# A nanobody against the SET domain of Dictyostelium set1

The target was the SET domain of the histone-lysine N-methyltransferase set1 from Dictyostelium discoideum: KRIKFERSDIHDWGLFAMETISAKDMVIEYIGEVIRQKVADEREKRYVKKGIGSSYLFRVDDDTIIDATFKGNLARFINHCCDPNCIAKVLTIGNQKKIIIYAKRDINIGEEITYDYK

The starting binder was a 121-residue nanobody: QVQLQESGGGLVQPGGSLRLSCAASGRTISTYEMSWFRQAPGKEREFVATASPGGGSTFYADSVQGRFTVSRDNAKNTVYLQMNSLKPEDTAVYYCAILLRRGGRNRAGYWGQGTQVTVSS

The site took in strand residues Phe5 and Trp13 of the target, its loops around Asp12 and Gly53, and the stretch from Phe70 to His80, which includes the helical Arg76 and Phe77. All three nanobody CDRs and part of the framework reached it. Numbering is sequential along each chain and follows no antibody scheme.

Every structure and every effect on binding described here was computed, and none was measured. Each step made one mutation in the template, the best nanobody up to that point.

## 1. Phenylalanine 59 to tryptophan

With phenylalanine 59 changed to tryptophan in CDR2, the nanobody was predicted to bind about equally well. The phenylalanine had rested against the target's Asn73, Leu74 and Arg76. Tryptophan gave up Leu74, reached Phe77 and hydrogen-bonded to the Gly72 backbone, while the binder's Tyr-facing bond from Asn106 to target Tyr56 disappeared. Gains and losses apparently cancelled, and Phe59 stayed.

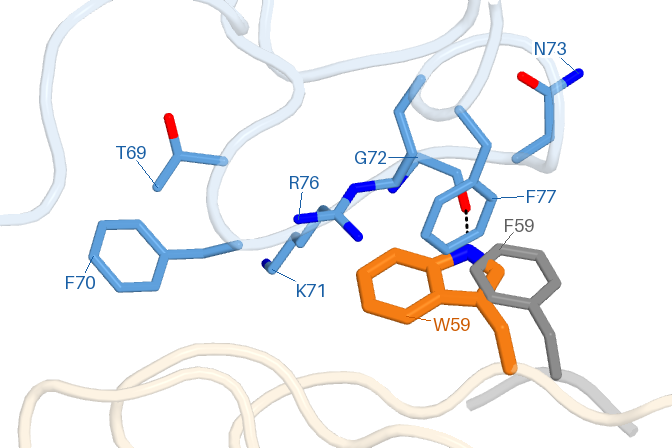
Phenylalanine 59 to tryptophan near Gly72, Asn73, Arg76 and Phe77, with the old side chain gray, the new one orange and target residues blue. Only one of the repeated predictions is pictured each time, with dashes for its possible hydrogen bonds; the text goes by what most predictions agree on, which may be fewer bonds.

## 2. Serine 52 to valine

In the serine 52 to valine variant, predicted recognition of the target was better. This CDR2 serine had touched the target's Phe70 and hydrogen-bonded to its backbone. Valine kept only the packing, and the binder's Arg101 gained a bond to the target's Arg76 backbone. A small nonpolar group probably suited the aromatic neighbour better than a hydroxyl did. Val52 entered the template.

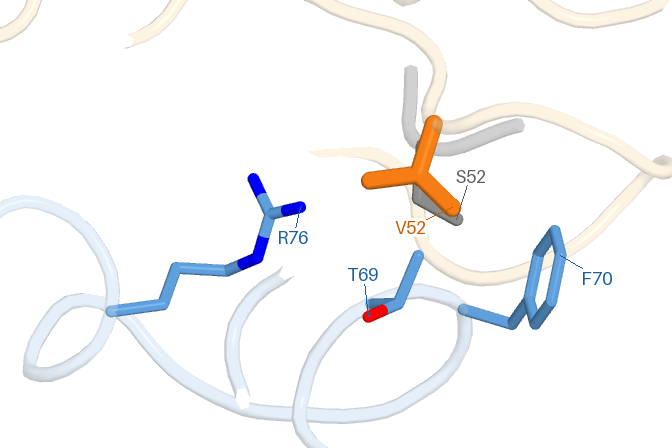
Serine 52 to valine, with target residues Thr69, Phe70 and Arg76.

## 3. Tyrosine 32 to arginine

Changing tyrosine 32 to arginine in CDR1 gave comparable predicted binding. In the template, the tyrosine only grazed the target's Gly51, whereas arginine hydrogen-bonded to that residue's backbone. Such a bond may gain little over the bonds to water it replaces. Tyr32 was retained.

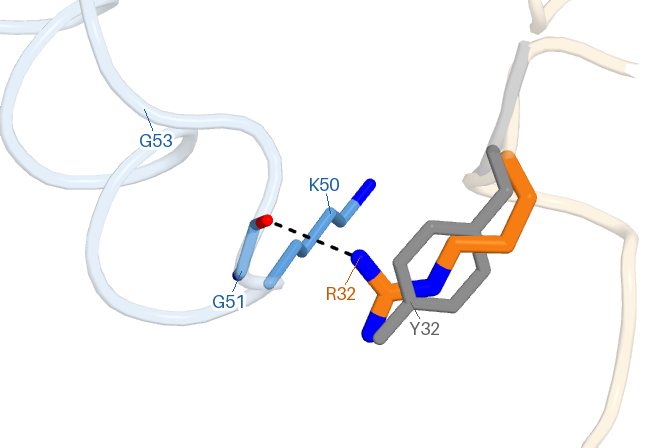
Tyrosine 32 to arginine, with target residues Lys50, Gly51 and Gly53.

## 4. Glycine 104 to lysine

Mutating glycine 104 to lysine left the modelled hold on the target looser. The backbone of this CDR3 glycine had hydrogen-bonded to the target's His80 and Tyr117. Lysine preserved the His80 bond and leaned against both residues, but lost the bond to Tyr117. The loop may need glycine's backbone freedom here, and it kept Gly104.

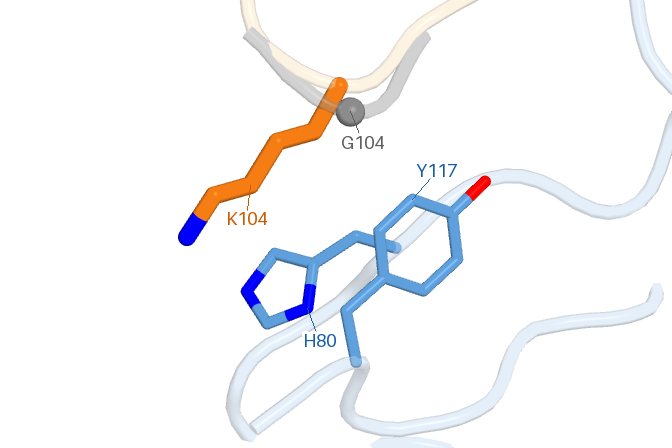
Glycine 104 to lysine, with target residues His80 and Tyr117.

## 5. Asparagine 106 to aspartate

In silico, the affinity of the asparagine 106 to aspartate variant fell far below the template's. This CDR3 asparagine had sat among the target's Phe5, Trp13 and Phe77, hydrogen-bonding to Asn79 and the backbones of Trp13 and Phe77. The variant could not be placed reliably on the target, so its contacts are unknown. Aspartate has nearly the same shape, but its side chain cannot donate a hydrogen bond, and a negative charge among aromatic rings and backbone carbonyls was probably costly. It was discarded.

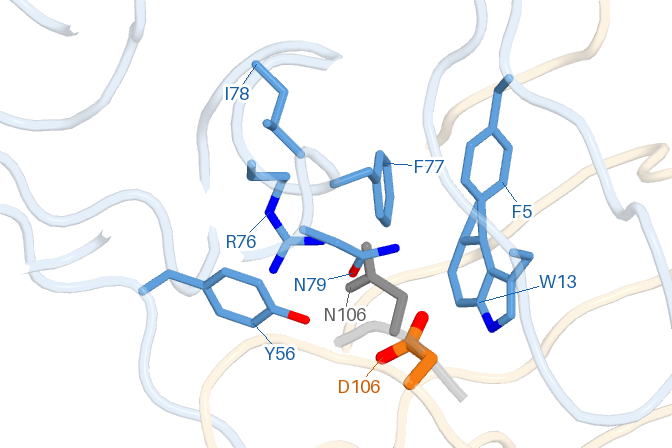
Asparagine 106 to aspartate, with target residues including Phe5, Trp13, Phe77 and Asn79.

## 6. Valine 52 to tryptophan

Modelled in complex, the valine 52 to tryptophan variant seemed a weaker binder. Valine had touched only the target's Phe70; tryptophan spread across Lys71, Gly72, Arg76 and Phe77 as well. The binder's Phe59, however, lost contact with Gly72 and Arg76. The large ring seems to have crowded its neighbour off surface that was already covered. Val52 remained.

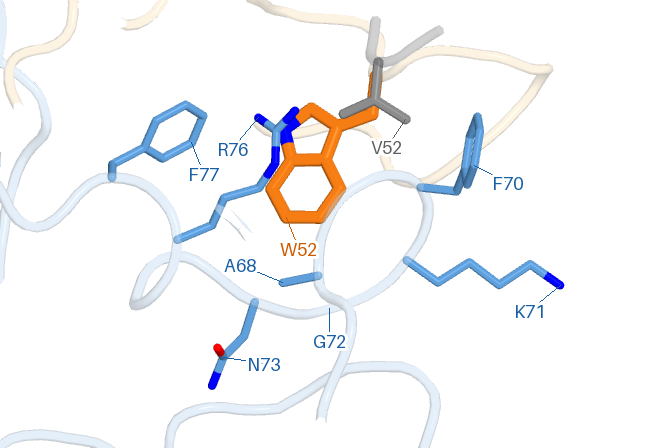
Valine 52 to tryptophan, with target residues including Phe70, Gly72, Arg76 and Phe77.

## 7. Arginine 107 to serine

The arginine 107 to serine variant was predicted to bind much as the template did. This CDR3 arginine had lain against the target's His11, while serine only brushed His11 and Asp12. The long charged side chain evidently added little, but removing it brought no gain, so Arg107 stayed.

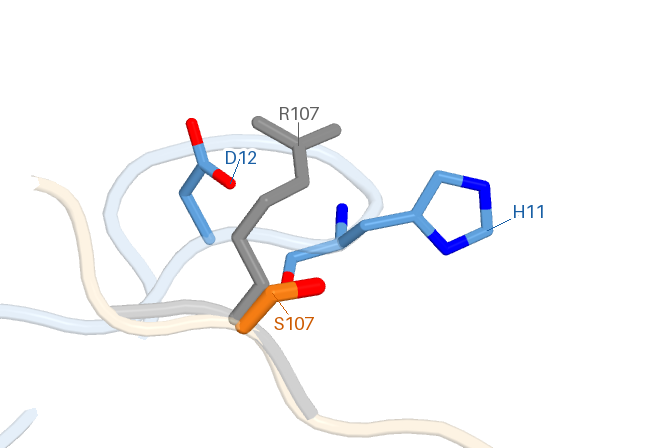
Arginine 107 to serine, with target residues His11 and Asp12.

## 8. Glutamate 33 to proline

With glutamate 33 mutated to proline in CDR1, predicted recognition was far poorer. Glutamate had formed a salt bridge with the target's Arg76, which proline scarcely reached. The binder's Leu99 also lost target Phe77, and its Asn106 lost packing against Phe5 and Trp13. Removing the charge pair was a likely cause, though proline's rigid backbone may have contributed. The mutation was dropped.

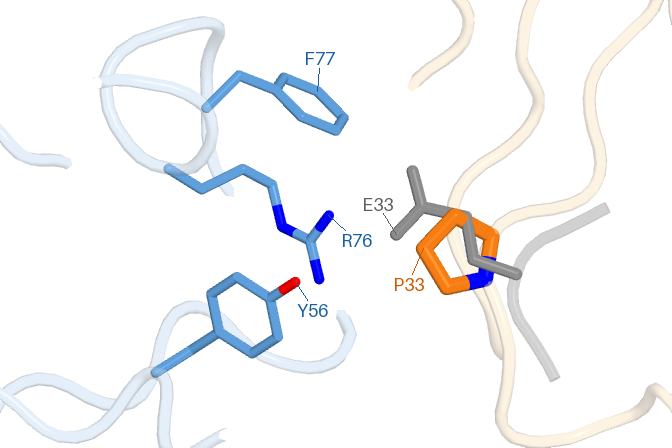
Glutamate 33 to proline, with target residues Tyr56, Arg76 and Phe77.

## 9. Glutamate 33 to aspartate

Changing glutamate 33 to aspartate was expected to give better binding. The salt bridge to the target's Arg76 survived on a side chain one carbon shorter. The binder's Val52 now touched Arg76 too, and its Phe59 regained target Leu74. The shorter acid perhaps let CDR2 settle closer around the helix while still pairing with the arginine. Asp33 joined Val52 in the template.

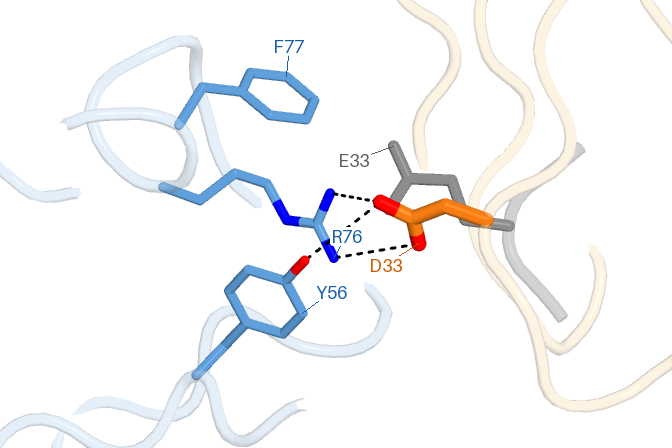
Glutamate 33 to aspartate, with target residues Tyr56, Arg76 and Phe77.

## 10. Threonine 31 to isoleucine

Mutating threonine 31 to isoleucine left the computed hold about as it was. This CDR1 threonine had contacted the target's Lys50 and Ile52, and isoleucine added Tyr47 and Phe70. The contacts do not explain why the extra nonpolar packing brought no benefit. Thr31 was kept.

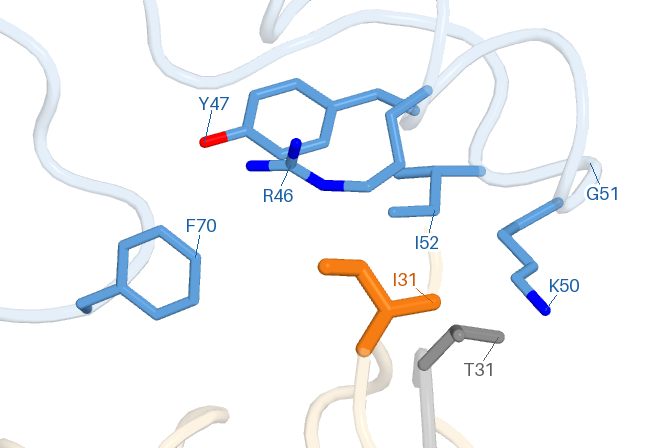
Threonine 31 to isoleucine, with target residues including Tyr47, Lys50, Ile52 and Phe70.

## 11. Asparagine 106 to serine

The computed affinity of the asparagine 106 to serine variant declined relative to the template. Serine retained the backbone hydrogen bonds to the target's Trp13 and Asn79. It lost asparagine's side-chain bonds to Asn79 and the Phe77 backbone, along with the packing against Trp13 and Phe77. Serine was presumably too short to fill the pocket or reach its polar partners, and it was not adopted.

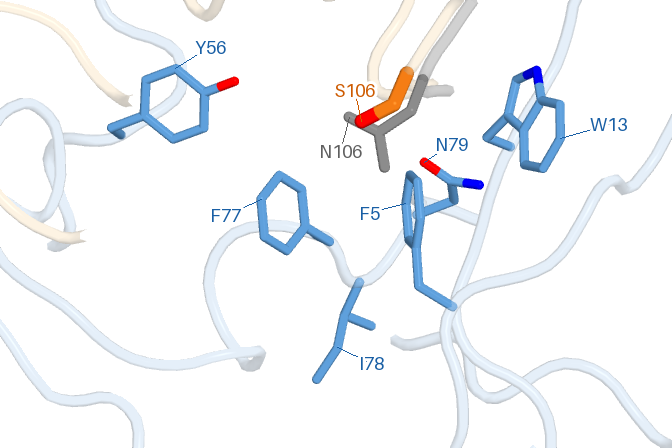
Asparagine 106 to serine, with target residues including Trp13, Phe77 and Asn79.

## 12. Arginine 105 to aspartate

In the modelled complex, the arginine 105 to aspartate variant appeared a much weaker binder. This CDR3 arginine had formed salt bridges with the target's Asp12 and Glu112 and rested against Asn79. Aspartate made no lasting contact, and the binder's Phe47 and Leu99 lost target Trp13 and Phe77, respectively. An acid facing an acidic patch probably turned attraction into repulsion. Arg105 stayed.

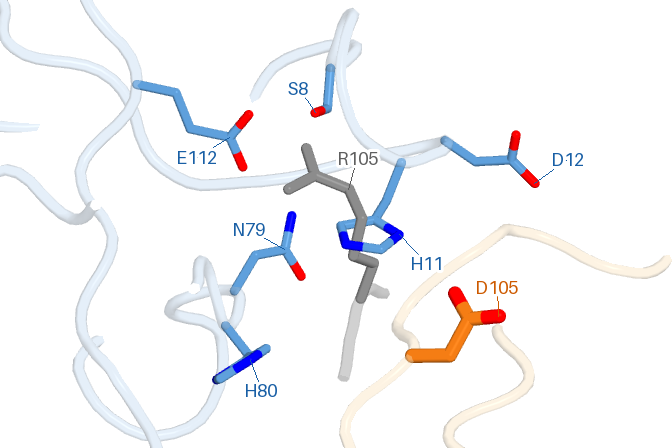
Arginine 105 to aspartate, with target residues including Asp12, Asn79 and Glu112.

## 13. Leucine 100 to glutamate

The leucine 100 to glutamate variant was predicted to bind about as well as the template. Both side chains at this CDR3 position only skimmed the target's Ser54. So marginal a contact presumably left room for very different chemistry. Leu100 was retained.

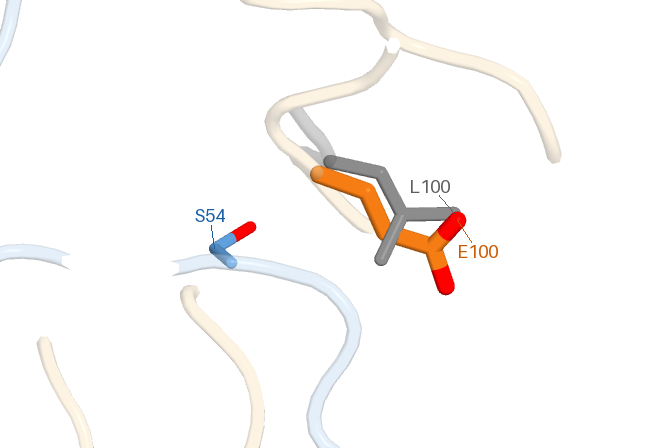
Leucine 100 to glutamate, with target residue Ser54.

## 14. Leucine 99 to isoleucine

In the leucine 99 to isoleucine variant, predicted recognition was far poorer. This CDR3 leucine had nestled against the target's Phe5 and Phe77. Isoleucine reached neither and only grazed Ser54, while the binder's Arg101 lost its bond to the target's Ser55 backbone. The two side chains are equal in size, but isoleucine branches nearer the backbone, which probably misdirected it or disturbed the loop. Leu99 remained.

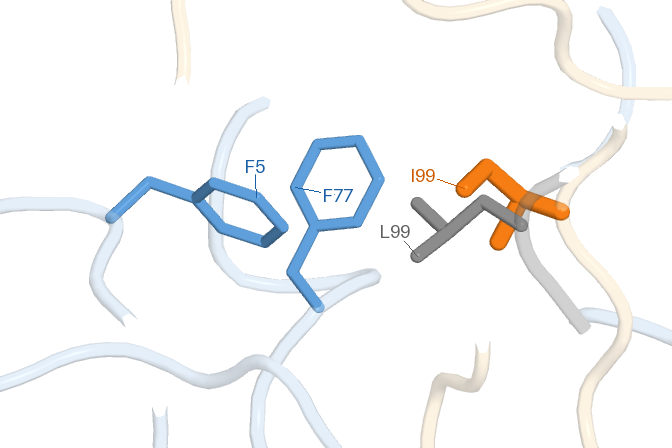
Leucine 99 to isoleucine, with target residues Phe5 and Phe77.

## 15. Alanine 108 to lysine

Changing alanine 108 to lysine in CDR3 was expected to give poorer binding. Alanine had hydrogen-bonded through its backbone to the target's His11. Lysine shifted to Asp12 without forming a salt bridge, and the binder's Phe47 and Leu99 again lost target Trp13 and Phe77. The longer side chain may have displaced the loop. Ala108 was kept.

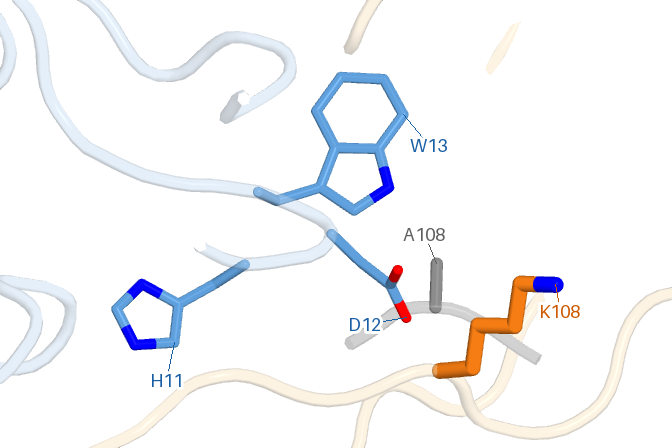
Alanine 108 to lysine, with target residues His11, Asp12 and Trp13.

## 16. Arginine 105 to glutamine

Mutating arginine 105 to glutamine loosened the predicted hold on the target. Glutamine kept the contact with the target's Asn79 and hydrogen-bonded to the His80 backbone, but the salt bridges to Asp12 and Glu112 were gone. A neutral residue thus cost less than the acid of step 12, suggesting that positive charge mattered here. Arg105 was retained.

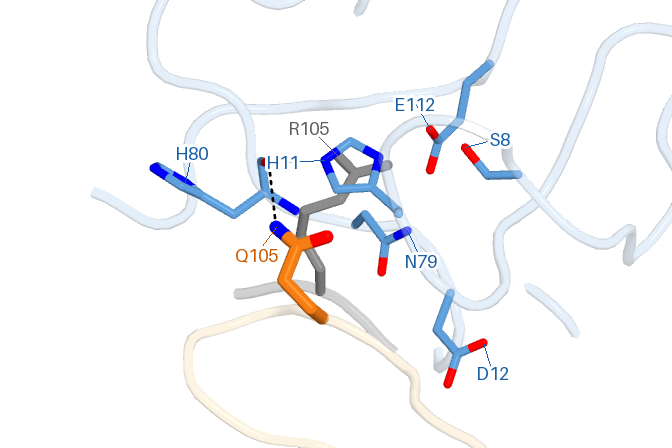
Arginine 105 to glutamine, with target residues including Asp12, Asn79, His80 and Glu112.

## 17. Asparagine 106 to histidine

In silico, the affinity of the asparagine 106 to histidine variant improved over the template. Histidine kept the hydrogen bonds to the target's Trp13, Phe77 and Asn79, added bonds to Tyr56 and the Arg76 backbone, and exchanged packing against Trp13 for Tyr56. The binder's Thr31 also gained bonds to the backbones of target Gly51 and Gly53. A ring that can both donate and accept hydrogen bonds plausibly suited this aromatic, partly polar pocket, offering the reach serine lacked without aspartate's negative charge. His106 was carried forward.

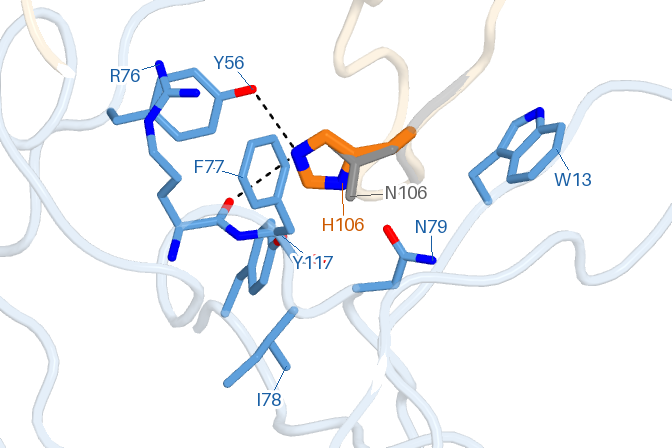
Asparagine 106 to histidine, with target residues including Trp13, Tyr56, Arg76, Phe77 and Asn79.

## The final design and what the target wants

The best design combined serine 52 to valine, glutamate 33 to aspartate and asparagine 106 to histidine. It was predicted to bind far better than the starting nanobody, with a confidently modelled interface.

Its sequence was: QVQLQESGGGLVQPGGSLRLSCAASGRTISTYDMSWFRQAPGKEREFVATAVPGGGSTFYADSVQGRFTVSRDNAKNTVYLQMNSLKPEDTAVYYCAILLRRGGRHRAGYWGQGTQVTVSS

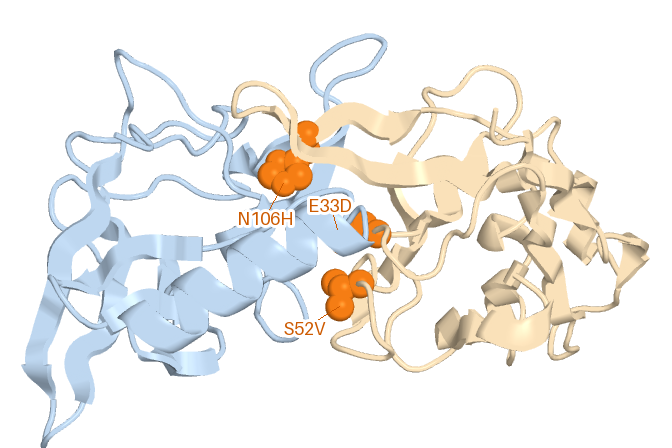
The final complex, with the target pale blue, the binder pale orange and the side chains that differ from the start as orange spheres.

The predictions favored a binder that covers the target's aromatic residues and complements its charges. In CDR3, that meant leucine at 99 against Phe5 and Phe77, arginine at 105 between Asp12 and Glu112, and histidine at 106 bonding to Tyr56, Asn79 and the nearby backbone. Glycine at 104 and alanine at 108 suited the places where the loop bound through its own backbone. Outside CDR3, they favored a short acid at 33 for the target's Arg76 and a compact nonpolar residue at 52 for Phe70, leaving room for an aromatic ring at 59.

Binder positions 31, 32, 100 and 107 each tolerated the one substitution tried, without predicted gain. The predictions argued against proline at 33, a bulky ring at 52, isoleucine at 99, lysine at 104 or 108, loss of the positive charge at 105, and an acidic or very short side chain at 106.